# Designing a Three-Helix Minibinder Against Ribosomal Protein S1

The target is small subunit ribosomal protein S1, or possibly one domain of it.

Target sequence: MDKRVDPEARRARLGALESGQVQRGTVTAVGTYGAFVDLGGIYGLISVVNLAWRHFASPAEIVEVGQELAVMVLDVDLDRERVSLSLKELQPQPLLEFARTKLDCIVQGRVSKVVPFGVFVRVDDGVEGLIPEAEFTNRGIISLPSLGSEIAVKVTDINIIRSRIRLVLP

Starting binder: MSKERKEKIQKELFNFYRWISRYWDDEGDKKYIVKKFAEKFGVSEEEIKEAIESLDDFAWKELSKKQ

A model of the two together, with the target as the first chain:
Amino acid sequence: MDKRVDPEARRARLGALESGQVQRGTVTAVGTYGAFVDLGGIYGLISVVNLAWRHFASPAEIVEVGQELAVMVLDVDLDRERVSLSLKELQPQPLLEFARTKLDCIVQGRVSKVVPFGVFVRVDDGVEGLIPEAEFTNRGIISLPSLGSEIAVKVTDINIIRSRIRLVLP
Amino acid sequence: MSKERKEKIQKELFNFYRWISRYWDDEGDKKYIVKKFAEKFGVSEEEIKEAIESLDDFAWKELSKKQ
């Protein structure tokens, strides 16, 4: 990493960045936890949560070192000279099409993650909803569905702004 | 909690980070998530909340080792 850029010019550039701005940059590192992007002598992080709407096993499935791309600025930390970036915010959100037709429907899904607060189910490409833990306990179900199992679920709530889908058992 | 223990927990938390982040904007959801993960890892709610809120800092540090 070349650190010869004038520190005052770098700080001034950082101070001019605003959340929501689109920037172009080049991916300089890809790892388990995300990717670094060079924005022209200042660096930003695309955390794993900001890479894509769809499922992926690793960030290397989404971006590669040397790739030029557009990113959206999420936050600027002037004290640490760090920029948080999103790639996924510049991609079409798959939930929008799903929402037009699937509210109150029973759909077939596949368990994509079991977490302490519930079960996430993939119900379409890039579309994932949550069955809250309480749904299982309220029905007396002790054993949660396994990762990767197929499950029928009812879509009971969709919040586009929060990118959330609530699911229940039929 | 020690720096080493926090980093070990953060490596495990990253397996859940994409799902935690979907619900990390409402104080009730945060409280519930923190409670459940504190139970899972056997640490205080304050320690888990701080560990979750510094996951991007952890990611930044880990990626910096590659450069």

Every structure and every binding outcome described here is computed; none has been measured in a laboratory.

## 1. Y23G and K66R

Y23 sits near the end of the binder's helix 1, where its ring lies against the target's F120, L130 and R164. K66, near the end of helix 3, rests on the target's G31. This variant changes them to glycine and arginine.

It is predicted to impair binding severely, so the starting design remains the best design so far. G23 has only marginal contact with the target's R162 and R164, while R66 still rests on G31. The likely reason is the missing aromatic side chain at 23, though the two mutations were modelled together.

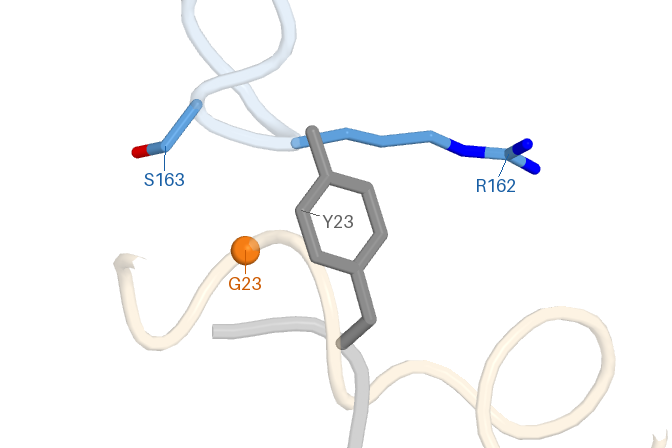
Close-up of Y23G, with the old side chain in gray, the new one in orange and the target's R162 and S163 in blue. Only one of the repeated predictions is pictured each time, with dashes for its possible hydrogen bonds; the description keeps to bonds found in a majority of the models.

## 2. R18N and W19Y

Both positions are in the middle of helix 1. R18 packs on the target's V48, V49 and F56, and its side chain hydrogen-bonds to the backbone of R54 and F56. W19 packs on H55, K113, F120 and E128, and also hydrogen-bonds to E128.

The calculation disfavors the pair, and neither mutation is kept. N18 reaches only V49, and Y19 holds on to H55, K113 and F120 but loses E128. The lost hydrogen bonds at both positions probably contribute, in shares that can't be separated.

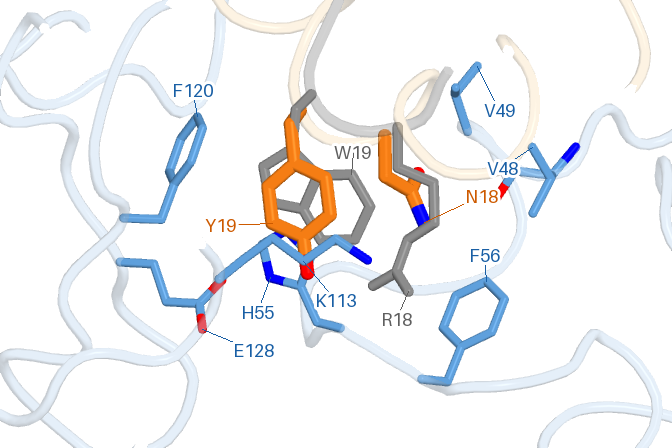
Close-up of R18N and W19Y beside the target's V48, V49, H55, F56, K113, F120 and E128.

## 3. K11G, D25H, K40Q and E62N

D25, in the loop after helix 1, packs on the target's R162 and forms salt bridges with R162 and R164. E62 on helix 3 packs on Y33. K11 and K40 sit at the margins, close to Y33 and P116 respectively.

By the model, this variant is less likely to bind than the best design so far, which stands unchanged. H25 still packs on R162 but forms no salt bridge, while the other three replacements keep much the same neighbors as before. A plausible cause is the loss of a negative charge facing two arginines, although four mutations arrived together.

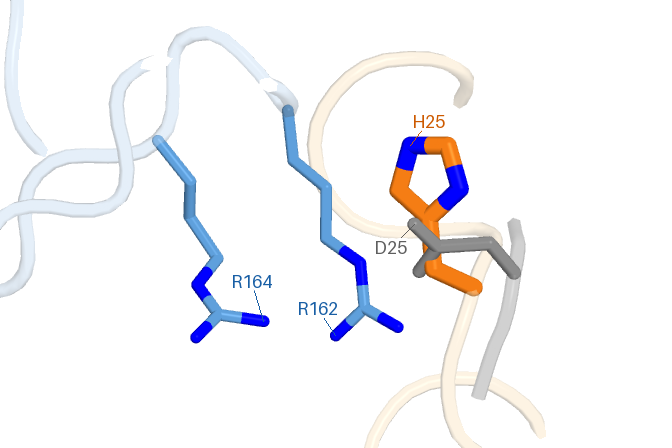
Close-up of D25H beside the target's R162 and R164.

## 4. R22E, I33M, D57T and W60R

W60 on helix 3 packs on the target's F36, G44, L45 and R82, and nearby D57 forms salt bridges with R80 and R82. On helix 1, R22 hydrogen-bonds to the backbone of S163 through its side chain and to R164 through its own backbone. I33 on helix 2 packs on F117.

Predicted binding drops sharply, and all four mutations are set aside. R60 keeps L45 and R82 and gains a hydrogen bond to S84, but T57 has no lasting contact. E22 now hydrogen-bonds to H55, and M33 stays on F117. One likely problem is charge: the binder loses an acid near the target's R80 and R82 and places a positive side chain beside R82.

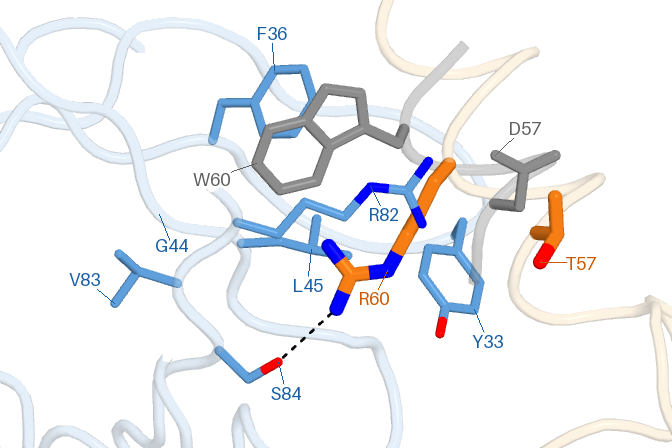
Close-up of W60R and D57T beside the target's Y33, F36, G44, L45, R82, V83 and S84.

## 5. Y23W and Y32V

Y23 is again the residue against the target's F120, L130 and R164. Y32, on helix 2, packs on F117 and hydrogen-bonds to E133.

The calculation sees little difference from the best design so far, and the mutations are not carried forward. W23 keeps all of the tyrosine's packing partners and adds I165 and R166. V32 only grazes F117 and no longer bonds to E133. The larger aromatic surface at 23 may offset what is lost at 32, but this pair cannot prove it.

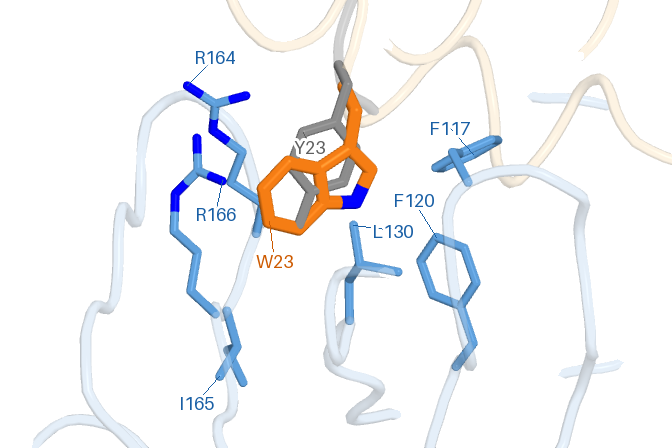
Close-up of Y23W beside the target's F117, F120, L130, R164, I165 and R166.

## 6. R18K and E62Y

R18 is still the arginine that packs on the target's V48, V49 and F56 and bonds to the backbone of R54 and F56. E62 still packs on Y33.

This variant is far less likely to bind, by the model, and the best design so far is unchanged. K18 touches only V49, and Y62 has no lasting contact at all. Since lysine keeps the positive charge, charge alone is probably not what R18 supplies; its lost hydrogen bonds to the target's backbone are a likelier factor.

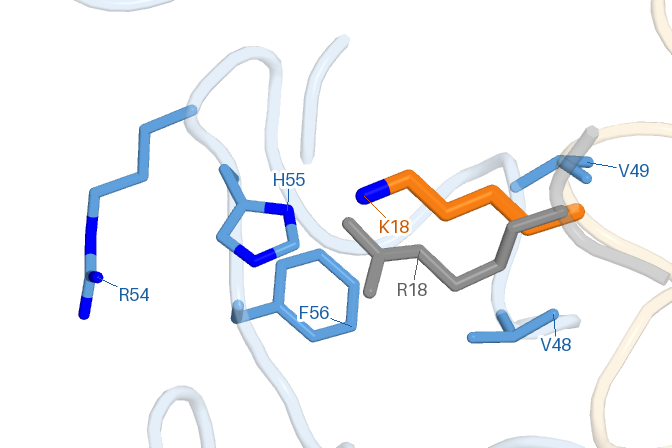
Close-up of R18K beside the target's V48, V49, R54, H55 and F56.

## 7. S21D and L63F

S21 on helix 1 packs on the target's V49. L63, toward the end of helix 3, packs on V30, G34, A35 and F36.

The pair is predicted to improve binding, and both mutations are carried forward in a new best design so far. D21 stays against V49. F63 keeps the leucine's neighbors and also packs on A29, G31, Y33 and L45. The bulkier nonpolar ring probably covers more of this mostly nonpolar patch, though S21D may contribute too.

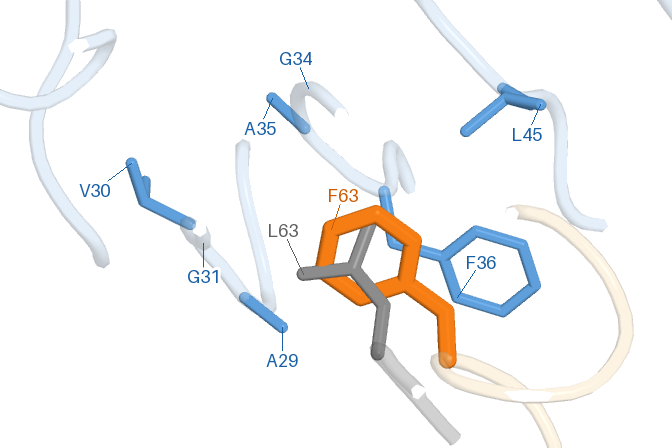
Close-up of L63F beside the target's A29, V30, G31, G34, A35, F36 and L45.

## 8. K11Y and F14L

F14, early in helix 1, packs on the target's Y33 and V48. K11, one turn earlier, has only slight contact with Y33.

Predicted binding is essentially level, so F14 and K11 stay. L14 packs on Y33 and T32 but leaves V48, and Y11 finds no lasting partner. Leucine is smaller than phenylalanine but still nonpolar, which may be enough here.

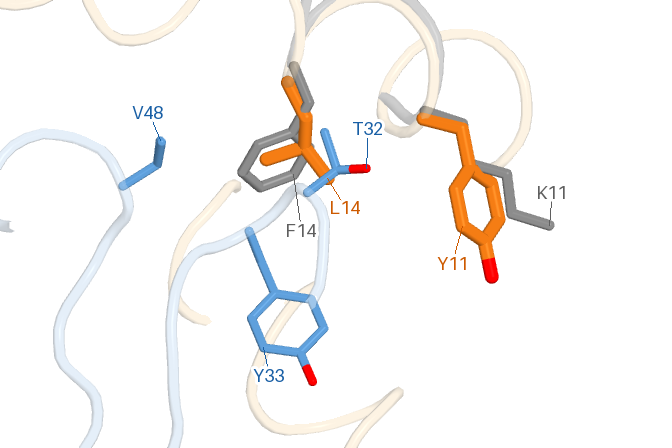
Close-up of F14L and K11Y beside the target's T32, Y33 and V48.

## 9. W19I and W60E

Two tryptophans change at once. W19 packs on the target's K113 and F120 and hydrogen-bonds to E128, while W60 packs on F36, G44, L45 and R82.

The calculation strongly disfavors this variant, and both tryptophans remain. I19 packs on K113, F117 and F120 without the bond to E128. E60 forms salt bridges with R80 and R82 but gives up its packing on F36, G44 and L45. Even a well-matched charge seems unable to replace the lost aromatic surface.

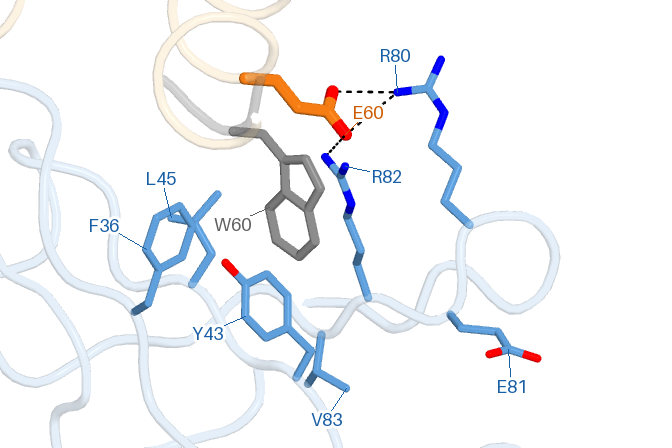
Close-up of W60E beside the target's F36, Y43, L45, R80, E81, R82 and V83.

## 10. K40R and E62F

K40, at the end of helix 2, comes only marginally near the target's P116. E62 packs on Y33.

No real change in binding is expected, and the best design so far keeps K40 and E62. R40 now packs on P116 and F62 stays on Y33, while the binder's A59 lets go of Y33. The contacts shift only modestly, in line with the flat result.

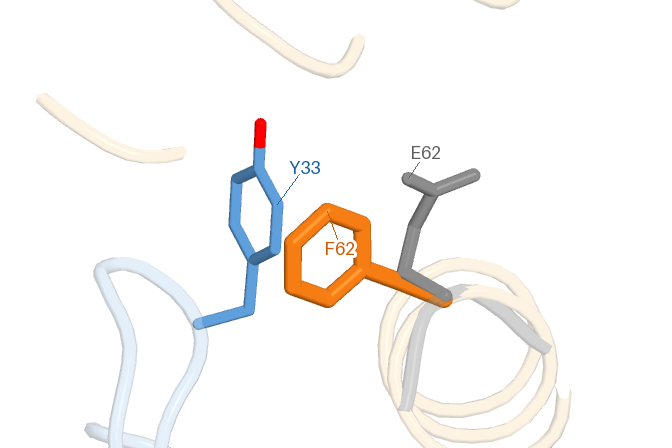
Close-up of E62F beside the target's Y33.

## 11. F14H and Y17G

F14 packs on the target's Y33 and V48, and Y17, a turn further along helix 1, packs on V49.

This variant is predicted to impair binding by a wide margin, and neither mutation is kept. H14 packs on T32 and Y33, the same residues L14 met, while G17 has no lasting contact. Elsewhere, N15 loses its backbone hydrogen bond to K113, and D56 its bond to S47. The bare glycine is the likelier weak point, but the pair doesn't isolate it.

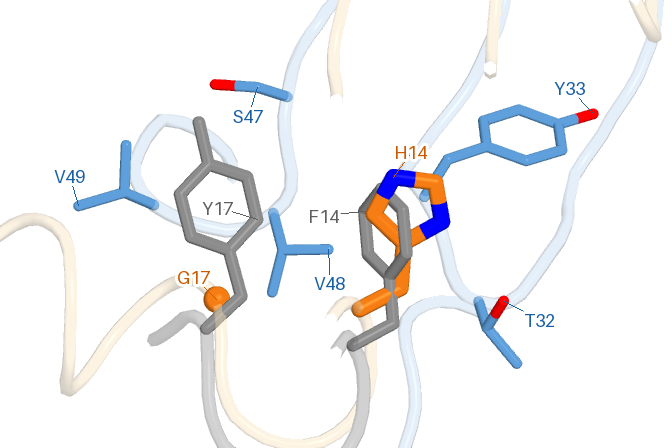
Close-up of F14H and Y17G beside the target's T32, Y33, S47, V48 and V49.

## 12. F16L and R18Q

F16 on helix 1 packs on the target's K113, V115 and P116. In the best design so far, R18 packs on V48, V49 and F56, with its side chain bonded to the backbone of F56.

The model rates this variant about equal, so F16 and R18 remain. L16 makes only faint contact with K113 and V115. Q18 packs on V48, H55 and F56 and retains the hydrogen bond to F56's backbone. Keeping that bond may be why glutamine fares better here than asparagine or lysine did in their own pairings.

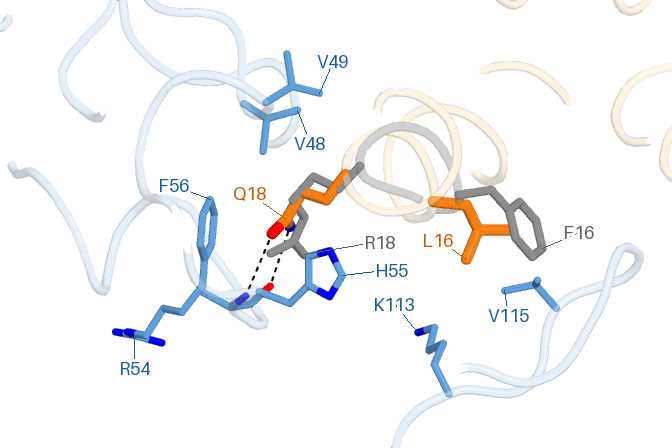
Close-up of R18Q and F16L beside the target's V48, V49, R54, H55, F56, K113 and V115.

## 13. D21F and K36Q

D21 packs on the target's V49. K36, on helix 2, packs on P116 and F117 and forms a salt bridge with E133.

Binding is predicted to be much the same, and the best design so far stays as it is. F21 remains on V49, and Q36 remains on P116 and F117 without the salt bridge. The preserved packing may matter more than that charge pair, unless F21 is quietly compensating.

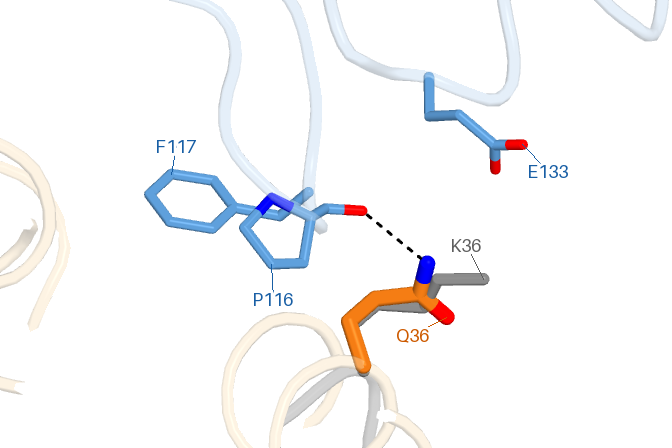
Close-up of K36Q beside the target's P116, F117 and E133.

## 14. R22P and Q67L

R22, near the end of helix 1, forms a salt bridge with the target's E128. Q67, the binder's last residue, packs on F36.

By the model, this variant is more likely to bind, and both mutations join the best design so far. P22 packs on R164, and L67 packs on F36 and also Y43. A nonpolar side chain suits those two aromatic rings, which may explain part of the gain. How much the proline adds is unclear.

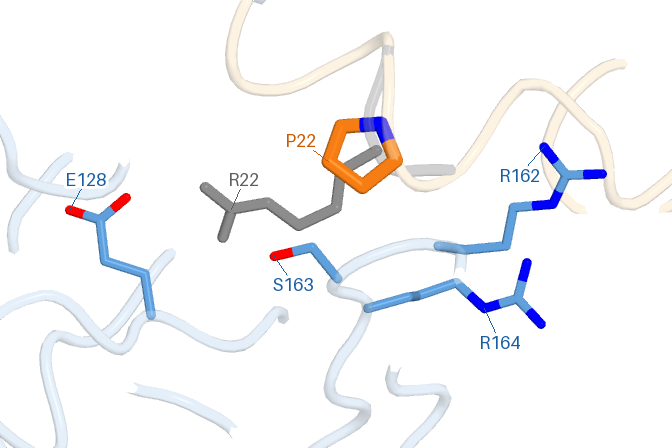
Close-up of R22P beside the target's E128, R162, S163 and R164.

## 15. F16G, Y23F, D29Y and L67N

F16 packs on the target's K113, V115 and P116, and L67 on F36 and Y43. Y23 packs on F120, L130 and R164, with its side chain bonded to the backbone of L130 and I165. D29, at the start of helix 2, forms a salt bridge with R166.

The calculation disfavors this variant heavily, and none of the four mutations is retained. The binder settles differently on the target: G16 touches nothing lastingly, F23 and N67 only skim S163 and M1, and Y29 packs on K113, V115 and F120. Removing several anchors together may have released the original placement, but no single mutation can be blamed.

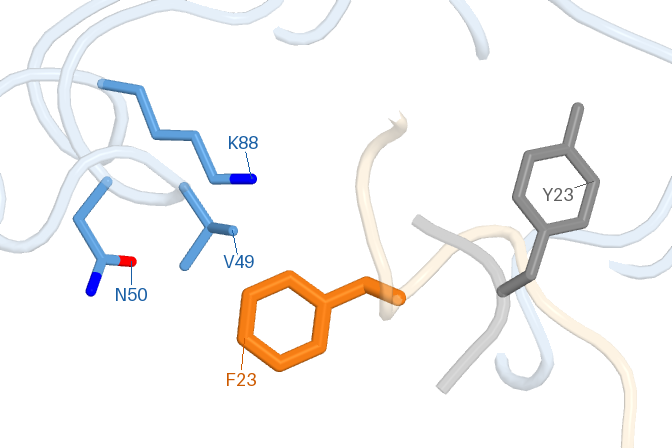
Close-up of Y23F in the changed placement, beside the target's V49, N50 and K88.

## 16. Y23W and K66E

Y23 has the same packing and backbone hydrogen bonds as in the previous comparison. K66, near the end of helix 3, has no lasting contact in the best design so far.

Predicted binding barely moves, and Y23 and K66 are kept. W23 packs on the target's L130, R164, I165 and R166 but gives up F120 and the tyrosine's hydrogen bonds. E66 makes slight contact with A29. Broader packing and lost polar contacts may roughly cancel.

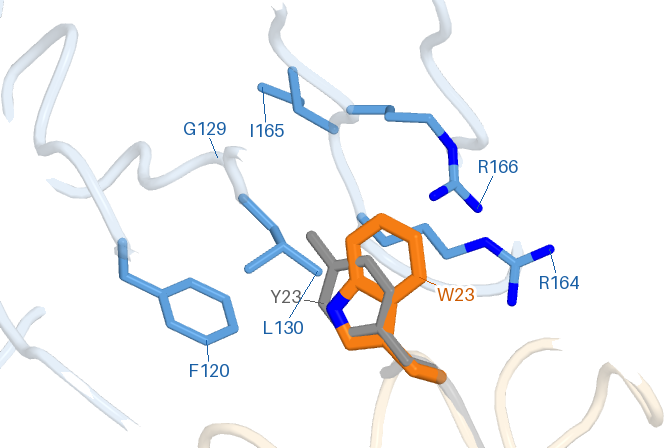
Close-up of Y23W beside the target's F120, G129, L130, R164, I165 and R166.

## 17. F16Y, R18Q, Y23W and D29M

F16 packs on the target's K113, V115 and P116. R18 packs on V48, V49 and F56, with its side chain bonded to the backbone of R54. Y23 is still the tyrosine just described, and D29 forms a salt bridge with R166.

This combination is favored by the calculation, and all four mutations are carried into a new best design so far. Y16 packs on V115 and P116, W23 on L130, R164, I165 and R166, and M29 on F117. Q18 packs on V48, H55 and F56, bonding to H55 through its own backbone and to F56's backbone through its side chain. Trading a charge for nonpolar contact with F117 may help, but the gain belongs to the set.

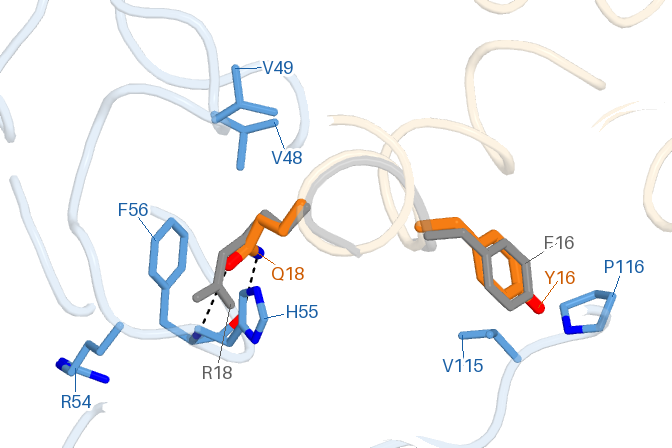
Close-up of R18Q and F16Y beside the target's V48, V49, R54, H55, F56, V115 and P116.

## The final design

The last variant is the best overall, and its predicted binding is far better than the starting design's. It carries F16Y, R18Q, S21D, R22P, Y23W, D29M, L63F and Q67L.

Final binder: MSKERKEKIQKELFNYYQWIDPWWDDEGMKKYIVKKFAEKFGVSEEEIKEAIESLDDFAWKEFSKKL

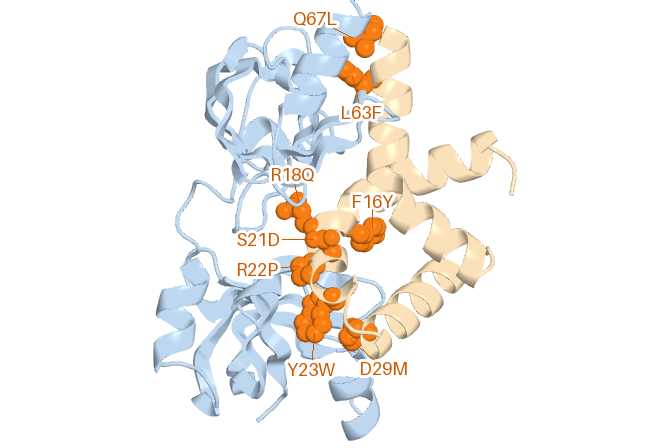
The whole final complex, with the target in pale blue, the binder in pale orange and the side chains that differ from the start as orange spheres.

## What this target wants from a binder

The predictions favor broad aromatic and nonpolar side chains on helix 3. W60 covers the target's F36, Y43, G44 and L45, and both replacements tried there, one positive and one negative, came in strongly disfavored variants. F63 and L67 extend this nonpolar contact, and each arrived in a favored pair.

On helix 1, W19 looks valuable for combining packing with a hydrogen bond to E128; tyrosine and isoleucine both appeared in losing variants. Position 23 seems to want a large aromatic: tryptophan was neutral in two pairs and part of one favored set, while glycine came with a steep loss. Position 18 should keep a hydrogen bond to the backbone around F56, which arginine and glutamine manage in these models and asparagine and lysine do not. Position 14 accepts leucine in place of phenylalanine, and Y17 is better not reduced to glycine.

Acids suit the places that face arginines: D25 near R162 and R164, and D57 near R80 and R82. The evidence is suggestive, since both were replaced only within larger sets. On helix 2, nonpolar contact with F117 and P116 appears useful, and the salt bridge from K36 to E133 may be dispensable.

What the predictions advise against is glycine at a packing position, positive charge beside R82, and giving up aromatic surface for a salt bridge at 60. Positions 11, 40, 62 and 66 lie at the edge and look more forgiving, though each was only ever changed alongside something else.